# Editing a minibinder against a DUF3791 domain-containing protein

The target is a DUF3791 domain-containing protein from Bacteroidales.

Target sequence: MSRDNDISYFVSFCIEQYKKAKGMDGAETASLFFSSGVASYLADNFDVLHTQSRQWLIEEIEAKIEGRESR

Starting binder sequence: GDVDDDEDDDEEDRIERLLDMLEDVLAFLDVMAEDSGTDKKAIARLKKKVKRVIKKIEDGDWEGFADDEGLGEQIVARLLADAIKIYLKKR

Predicted complex (target, then binder):
């Protein structure tokens, strides 16, 4: 399995989990992830981020979307 | 016949959710196509693939989805990941 596929699955997982946590529809969530740069952020930092818990990831994504830096 | 195919069974709800997710993939692809620098040919090819899956489900050709509870979600997850892969390659 290629690394690009692993990264893509990770980003899709994050989109689905964030959608579920926020009660958004998928188009709204994906548009937000793409326009905010979060999708690229998740992909660029895959090695560190993919080891984190679901809840940690949701909070990190929320902070990125709201314009806050991760802590 | 379709005797009781639209009632309160879990398979109809699951199929509806799968169609919802497939429409989400189409919406993602449309958003990406508006973004400059995307591979529009790859987007168009994936949209055709997604539409074929939607048409199979709408035509009642959903045997694999009904028989394997994980199969439908795996197909949709793969299509979504493929869409994201197209987006990430433009970087």
């Amino acid at each position: 399995m290629s690394r690009d596929n692993d990264i893509s699955y990770f980003v899709s997982f994050c989109i689905e989990q964030y959608k579920k946590a926020k009660g958004m529809d998928g188009a709204e969530t994906a548009s937000l992830f793409f326009s905010s740069g979060v999708a690229s952020y998740l992909a660029d930092n895959f090695d560190v981020l993919h080891t984190q818990s679901r809840q940690w990831l949701i909070e990190e994504i929320e902070a990125k979307i709201e314009g806050r830096e991760s802590r | 016949g379709d005797v009781d195919d639209d009632e309160d069974d879990d398979e109809e709800d699951r199929i509806e959710r799968l169609l919802d997710m497939l429409e989400d993939v189409l919406a993602f692809l449309d958003v990406m196509a508006e973004d400059s620098g995307t591979d529009k040919k790859a987007i168009a090819r994936l949209k055709k693939k997604v539409k074929r899956v939607i048409k199979k489900i709408e035509d009642g050709d959903w045997e694999g989805f009904a028989d394997d509870e994980g199969l439908g979600e795996q197909i949709v997850a793969r299509l979504l990941a493929d869409a994201i892969k197209i987006y990430l390659k433009k970087r």

Every structure and binding effect described here was computed, not measured.

## Ile84→Leu

Ile84, in the binder's third helix, rested against the target's Ser8 and Val11. The leucine variant was predicted to underperform the starting design, which remained the template. It could not be placed on the target with confidence. Leucine branches farther from the backbone than isoleucine, so this site may be sensitive to shape.

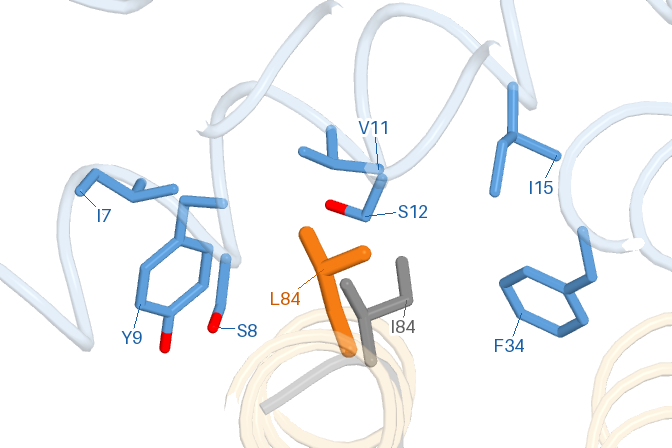
Ile84→Leu laid onto the earlier pose near target Ser8 and Val11, with the old side chain gray, the new one orange and target residues blue. Throughout, dashed lines are the polar contacts of just the one model drawn; a bond that most other predictions lack is treated as absent in the text.

## Asp35→Phe

Asp35, in the loop after the binder's first helix, had no lasting contact with the target. So, the variant versus the template: it was predicted to bind far tighter, and became the new template.

Phe35 lay against the target's Ser31, Phe34 and Ser35, while binder Val31 picked up target Ala27. The ring probably extended the nonpolar patch around target Phe34, covering surface that a charged aspartate was poorly suited to bury.

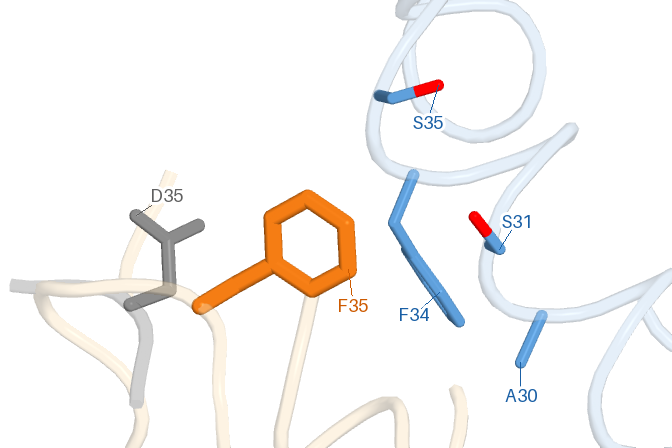
Asp35→Phe with target Ser31, Phe34 and Ser35.

## Asp24→Glu, Ile84→Val and Arg91→Gln

In the binder's first helix, Asp24 formed a salt bridge with target Lys19 and a hydrogen bond to the backbone of Gly26. Ile84 now touched target Ser8, Val11, Ser12, Ile15 and Phe34, and the terminal Arg91 paired with target Asp44. The variant's predicted grip loosened sharply, and it was dropped.

Glu24 kept the salt bridge but lost the hydrogen bond, Val84 reached only Val11 and Ser12, and Gln91 merely grazed target Ser40. Thinner packing and a lost charge pair could both have contributed.

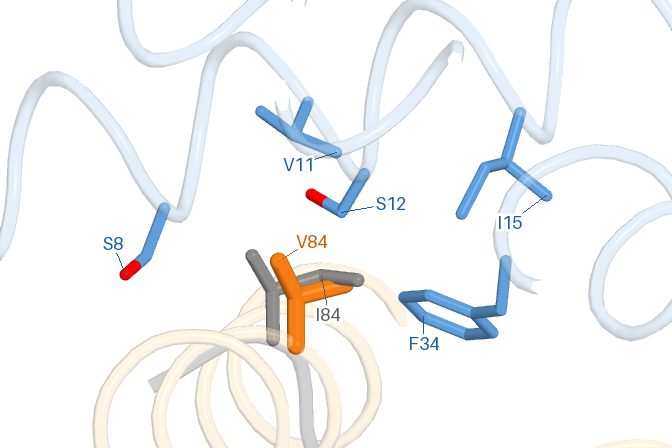
Ile84→Val with target Ser8, Val11, Ser12, Ile15 and Phe34.

## Val31→Ile, Val76→Lys and Arg78→Tyr

Val31, in the first helix, sat against target Ala27, Ala30 and Ser31. In the third helix, Val76 had no stable partner and Arg78 brushed target Tyr9. The predicted outcome was a large loss of affinity, so the template stood.

Ile31 lost Ala30, and Tyr78 found no regular contact. Lys76 paired with target Glu16 but came close to the likewise positive Lys19, and binder Asp24 lost its bonds to Lys19 and Gly26. Repulsion or crowding may have outweighed the new salt bridge.

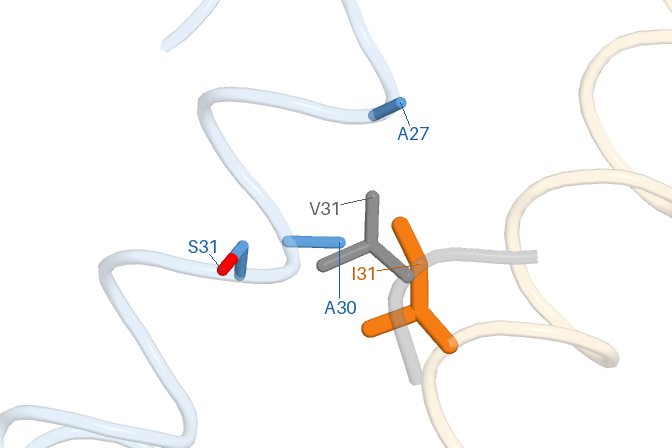
Val31→Ile with target Ala27, Ala30 and Ser31.

## Phe28→Met, Arg78→Gln and Arg91→Phe

Phe28, in the first helix, nestled among target Ile15, Gly26, Ala30 and Phe34. Arg78 skimmed target Tyr9, and Arg91 paired with target Asp44. The predicted effect on binding was unfavorable, and the edits were discarded.

Met28 no longer reached Phe34, Gln78 made no lasting contact, and Phe91 could not form the salt bridge. Binder Tyr87 also lost target Ala39 and Ser40. The missing ring at 28 and the missing charge at 91 are both plausible causes.

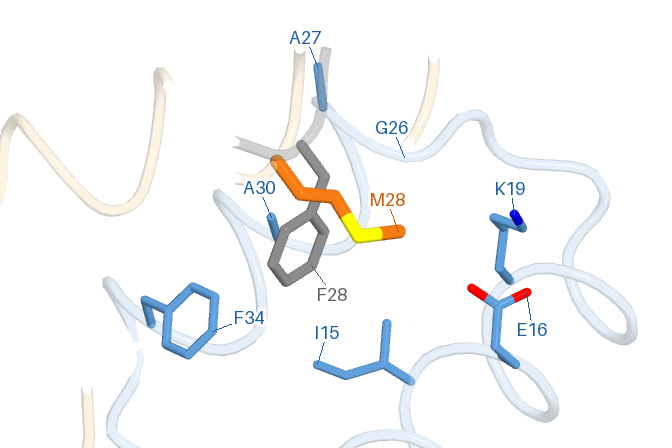
Phe28→Met with target Ile15, Gly26, Ala30 and Phe34.

## Ala77→Tyr

Ala77, in the third helix, lightly touched target Tyr9 and Ser12. The variant's predicted binding roughly paralleled that of the template, which was kept.

Tyr77 spread across target Tyr9, Phe13 and Glu16, hydrogen-bonded to Gln17 and made a backbone hydrogen bond with Ser12. The contacts do not explain why this broader footprint brought no clear gain.

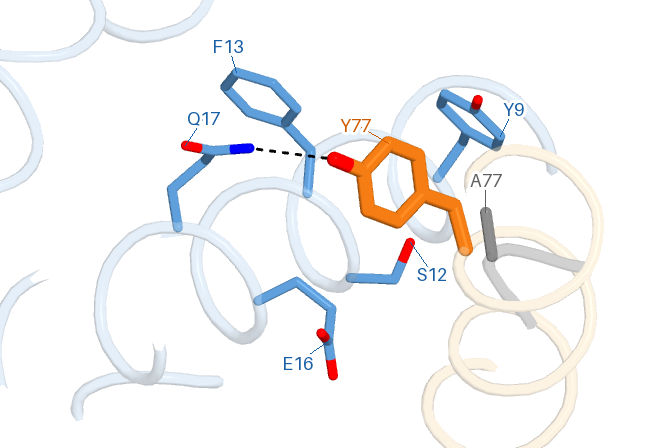
Ala77→Tyr with target Tyr9, Ser12, Phe13, Glu16 and Gln17.

## Lys85→Ser

Lys85, farther along the third helix, hydrogen-bonded to target Asn5. Variant and template were predicted to bind about the same, so lysine stayed. Ser85 gave up that bond and just grazed target Ser8. The bond was probably worth little, as is common where water can take its place.

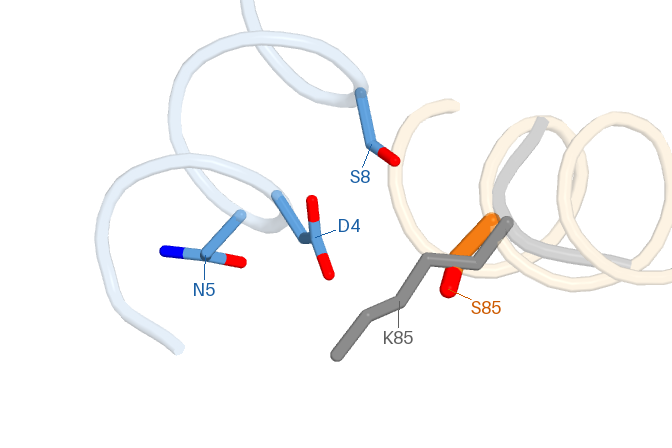
Lys85→Ser with target Asp4, Asn5 and Ser8.

## Lys85→Phe

This edit swapped the same lysine, the partner of target Asn5, for an aromatic ring. The modelled grip neither tightened nor loosened appreciably, leaving the template unchanged.

Phe85 leaned on target Asp4 and made a backbone hydrogen bond with Ser8, which binder Ala81 no longer touched. With charged, small and aromatic residues faring alike, position 85 appeared permissive.

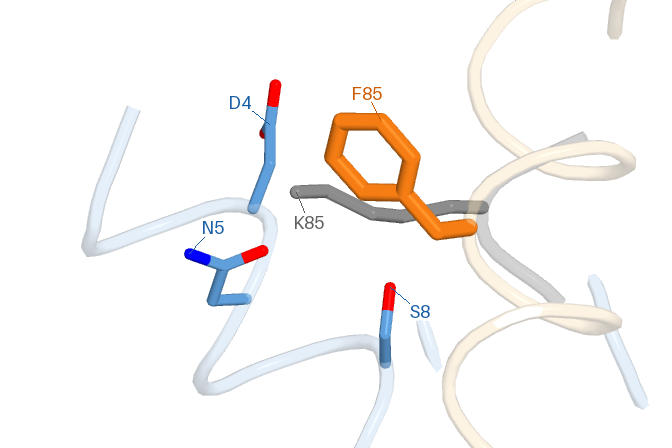
Lys85→Phe with target Asp4, Asn5 and Ser8.

## Phe28→Val, Phe35→Thr and Lys85→Ser

Both binder phenylalanines touched target Phe34, with Phe28 also reaching Ile15, Gly26 and Ala30, and Phe35 reaching Ser31 and Ser35. Lys85 bonded to target Asn5. The prediction was a steep loss of affinity, and the variant was set aside.

Val28 retained only Ala30 and Phe34, Thr35 lost steady contact, and Ser85 again skimmed target Ser8. Since Lys85→Ser was neutral alone, removing one or both rings probably did the damage.

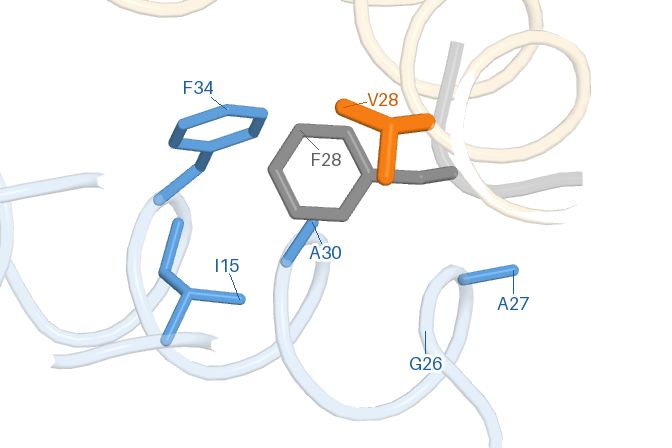
Phe28→Val with target Ile15, Gly26, Ala30 and Phe34.

## Asp24→His, Leu80→Arg and Ile84→Leu

Asp24 bonded to target Lys19 and Gly26. Leu80, in the third helix, lay on target Ser12, Ile15 and Glu16, beside Ile84 and its patch around Val11. The computed call was strongly unfavorable, and none of the edits was kept.

No reliable binding arrangement emerged. Leu84 had already hurt alone. Removing the negative charge beside Lys19 and putting a bulky positive one by Ile15 may have compounded that.

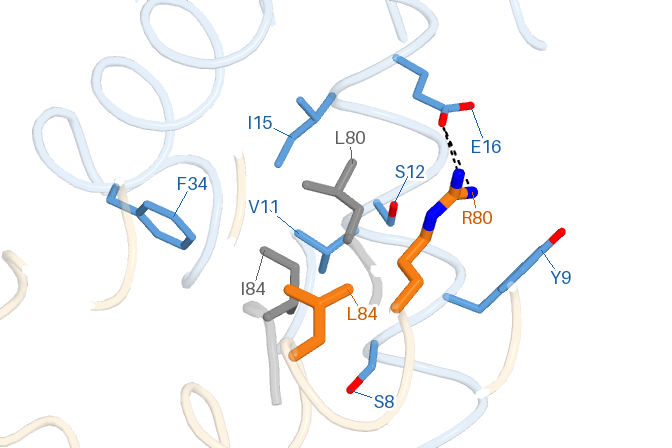
Ile84→Leu and Leu80→Arg with target Ser8, Val11, Ser12, Ile15 and Glu16.

## Leu80→Thr

Here only Leu80 changed, the binder residue covering target Ser12, Ile15 and Glu16. The variant was predicted to roughly match the template and was not adopted.

Thr80 touched only Ser12, and binder Asp24 came near the similarly charged target Asp25. Leucine's extra reach therefore seemed dispensable, at least when a small, uncharged residue replaced it.

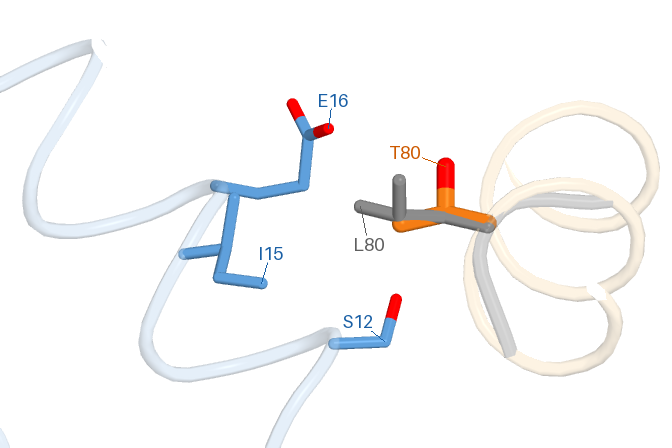
Leu80→Thr with target Ser12, Ile15 and Glu16.

## Arg78→Asn

Arg78 had only a glancing contact with target Tyr9. Set against the template, the variant was expected to bind about equally, so arginine remained. Asn78 brushed the same tyrosine. That suggests a peripheral position, unlikely to explain the losses in the earlier combinations that changed it.

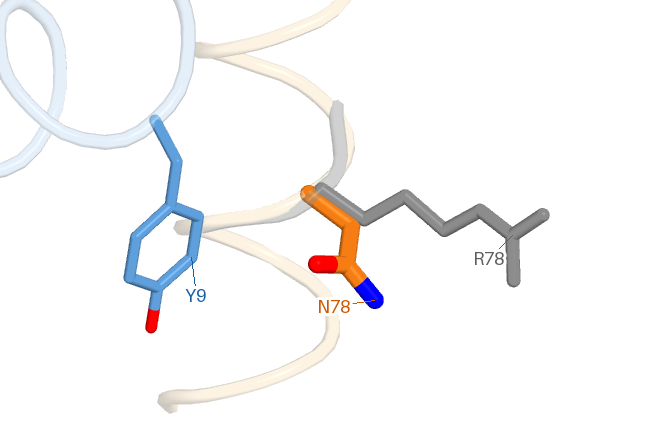
Arg78→Asn with target Tyr9.

## Val31→Thr, Ala81→Gly and Leu88→Ala

Val31 met target Ala27, Ala30 and Ser31. On the third helix, Ala81 met target Ser8 and Tyr9, and Leu88 met target Ala43. The predicted grip loosened greatly, and the template was retained.

The variant's position on the target was uncertain. Each edit removed nonpolar surface, and glycine can also destabilize a helix, but their shares cannot be separated.

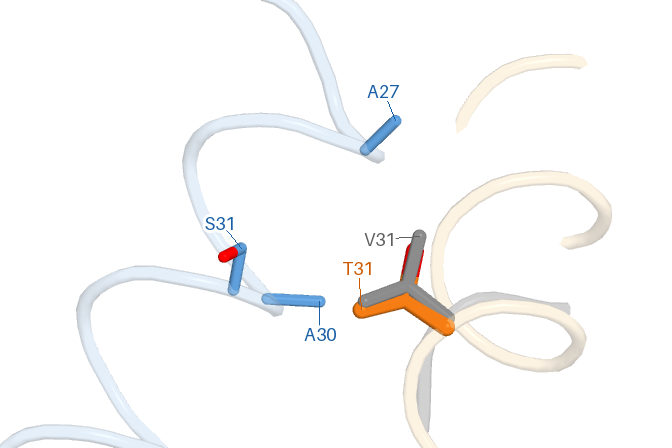
Val31→Thr laid onto the earlier pose, with target Ala27, Ala30 and Ser31.

## Phe28→Ile

This time Phe28 was changed alone, in its site among target Ile15, Gly26, Ala30 and Phe34. The predicted result was a loss of affinity, so phenylalanine stayed.

Ile28 touched only Gly26 and Ala30. Elsewhere, binder Phe35 lost target Ser31 and binder Tyr87 lost target Ala39. Like methionine and valine, isoleucine failed to bridge Ile15 and Phe34, suggesting that the site needs the ring's breadth as well as its hydrophobicity.

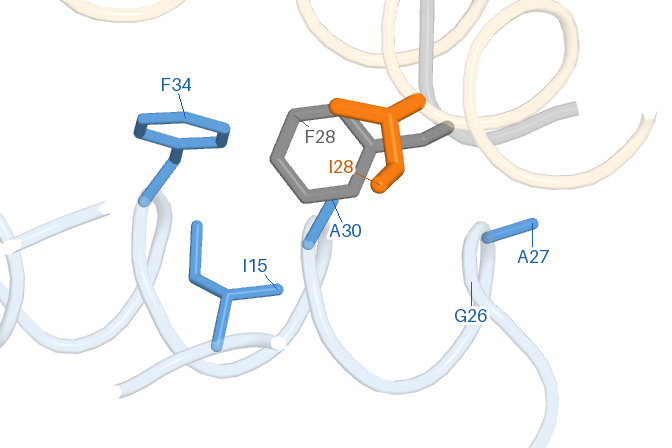
Phe28→Ile with target Ile15, Gly26, Ala30 and Phe34.

## Asp24→Thr, Lys40→Leu and Ala77→Tyr

Asp24 bonded to target Lys19 and Gly26 and lay beside Asp25. Lys40, in the binder's second helix, had no regular target contact, and Ala77 grazed target Tyr9 and Ser12. The predicted effect was favorable, and all three edits entered the template.

Thr24 hydrogen-bonded to Lys19 and rested on Gly26, while binder Asp20 took over the salt bridge and binder Met21 reached target Glu16. Tyr77 covered target Tyr9, Ser12, Phe13 and Glu16 and bonded to Gln17. Leu40 stayed off the interface.

Removing a negative charge beside Asp25 while keeping Lys19 paired may have helped. Tyr77 had been neutral alone, however, and the other edits were never isolated, so the credit belongs to the combination.

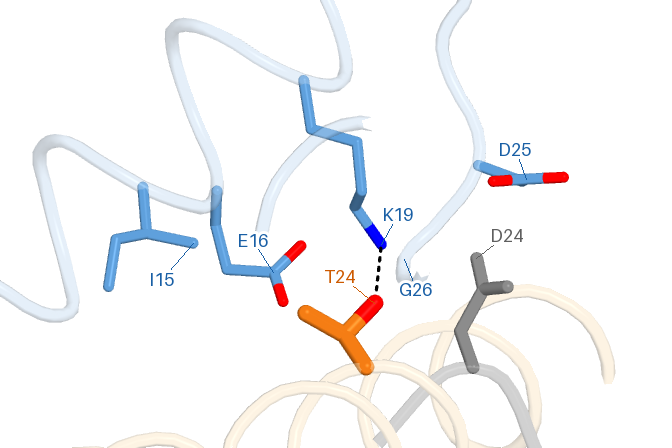
Asp24→Thr with target Lys19, Asp25 and Gly26.

## Gly1→Phe, Asp2→His and Gln74→Glu

Gly1 and Asp2, at the binder's N-terminus, had no lasting target contacts, and Gln74 in the third helix skimmed target Tyr9. The variant's predicted binding was on a par with the template's, and it was not carried forward. Phe1 and His2 found no partners and Glu74 still only brushed Tyr9, so these positions were probably too remote to matter.

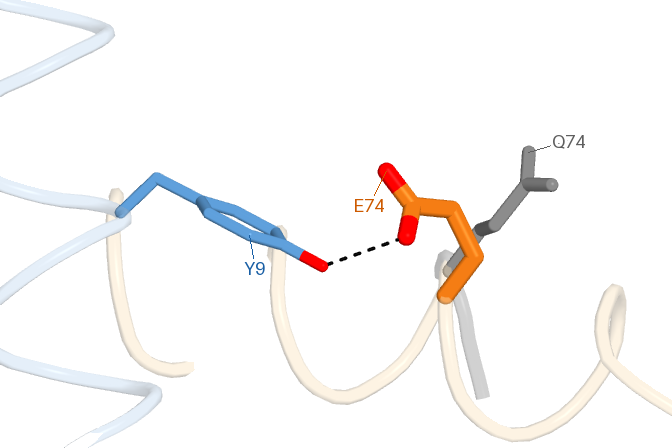
Gln74→Glu with target Tyr9.

## The final design

The best design carried Asp24→Thr, Asp35→Phe, Lys40→Leu and Ala77→Tyr. It was predicted to bind far better than the starting design, with a confidently modelled interface.

Final binder sequence: GDVDDDEDDDEEDRIERLLDMLETVLAFLDVMAEFSGTDLKAIARLKKKVKRVIKKIEDGDWEGFADDEGLGEQIVYRLLADAIKIYLKKR

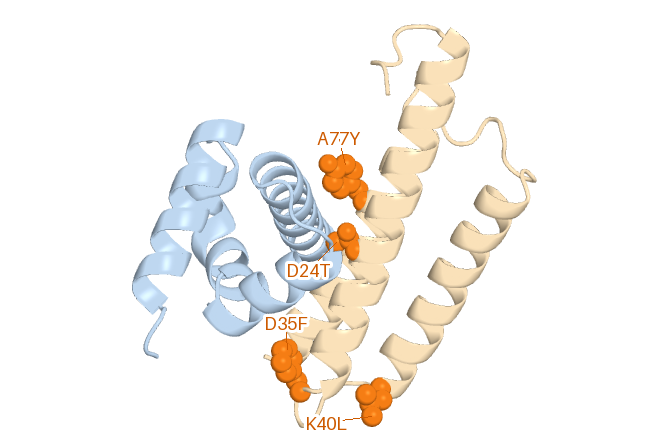
The final complex, with the target pale blue, the binder pale orange and the side chains that differ from the start as orange spheres.

## What this target wants from a binder

The predictions favor nonpolar packing around the target's Ile15 and Phe34. On the binder, that means phenylalanine at 28 and 35 and isoleucine at 84, with the strongest single-edit evidence at 35. Val31, Ala81 and Leu88 look worth keeping, though they were changed only in combinations.

Around that core, the favored design pairs target Lys19 with binder Asp20 and Thr24, and target Asp44 with binder Arg91. Tyrosine at 77 fits over target Tyr9 and Phe13, but showed no predicted gain alone. Binder positions 78 and 85 and the N-terminus appear tolerant, and 80 accepts threonine.

The predictions argue against aliphatic replacements for Phe28, leucine at 84 and trimming several nonpolar contacts at once. More tentatively, they disfavor positive charges at binder positions 76 and 80, near the target's Lys19 and Ile15.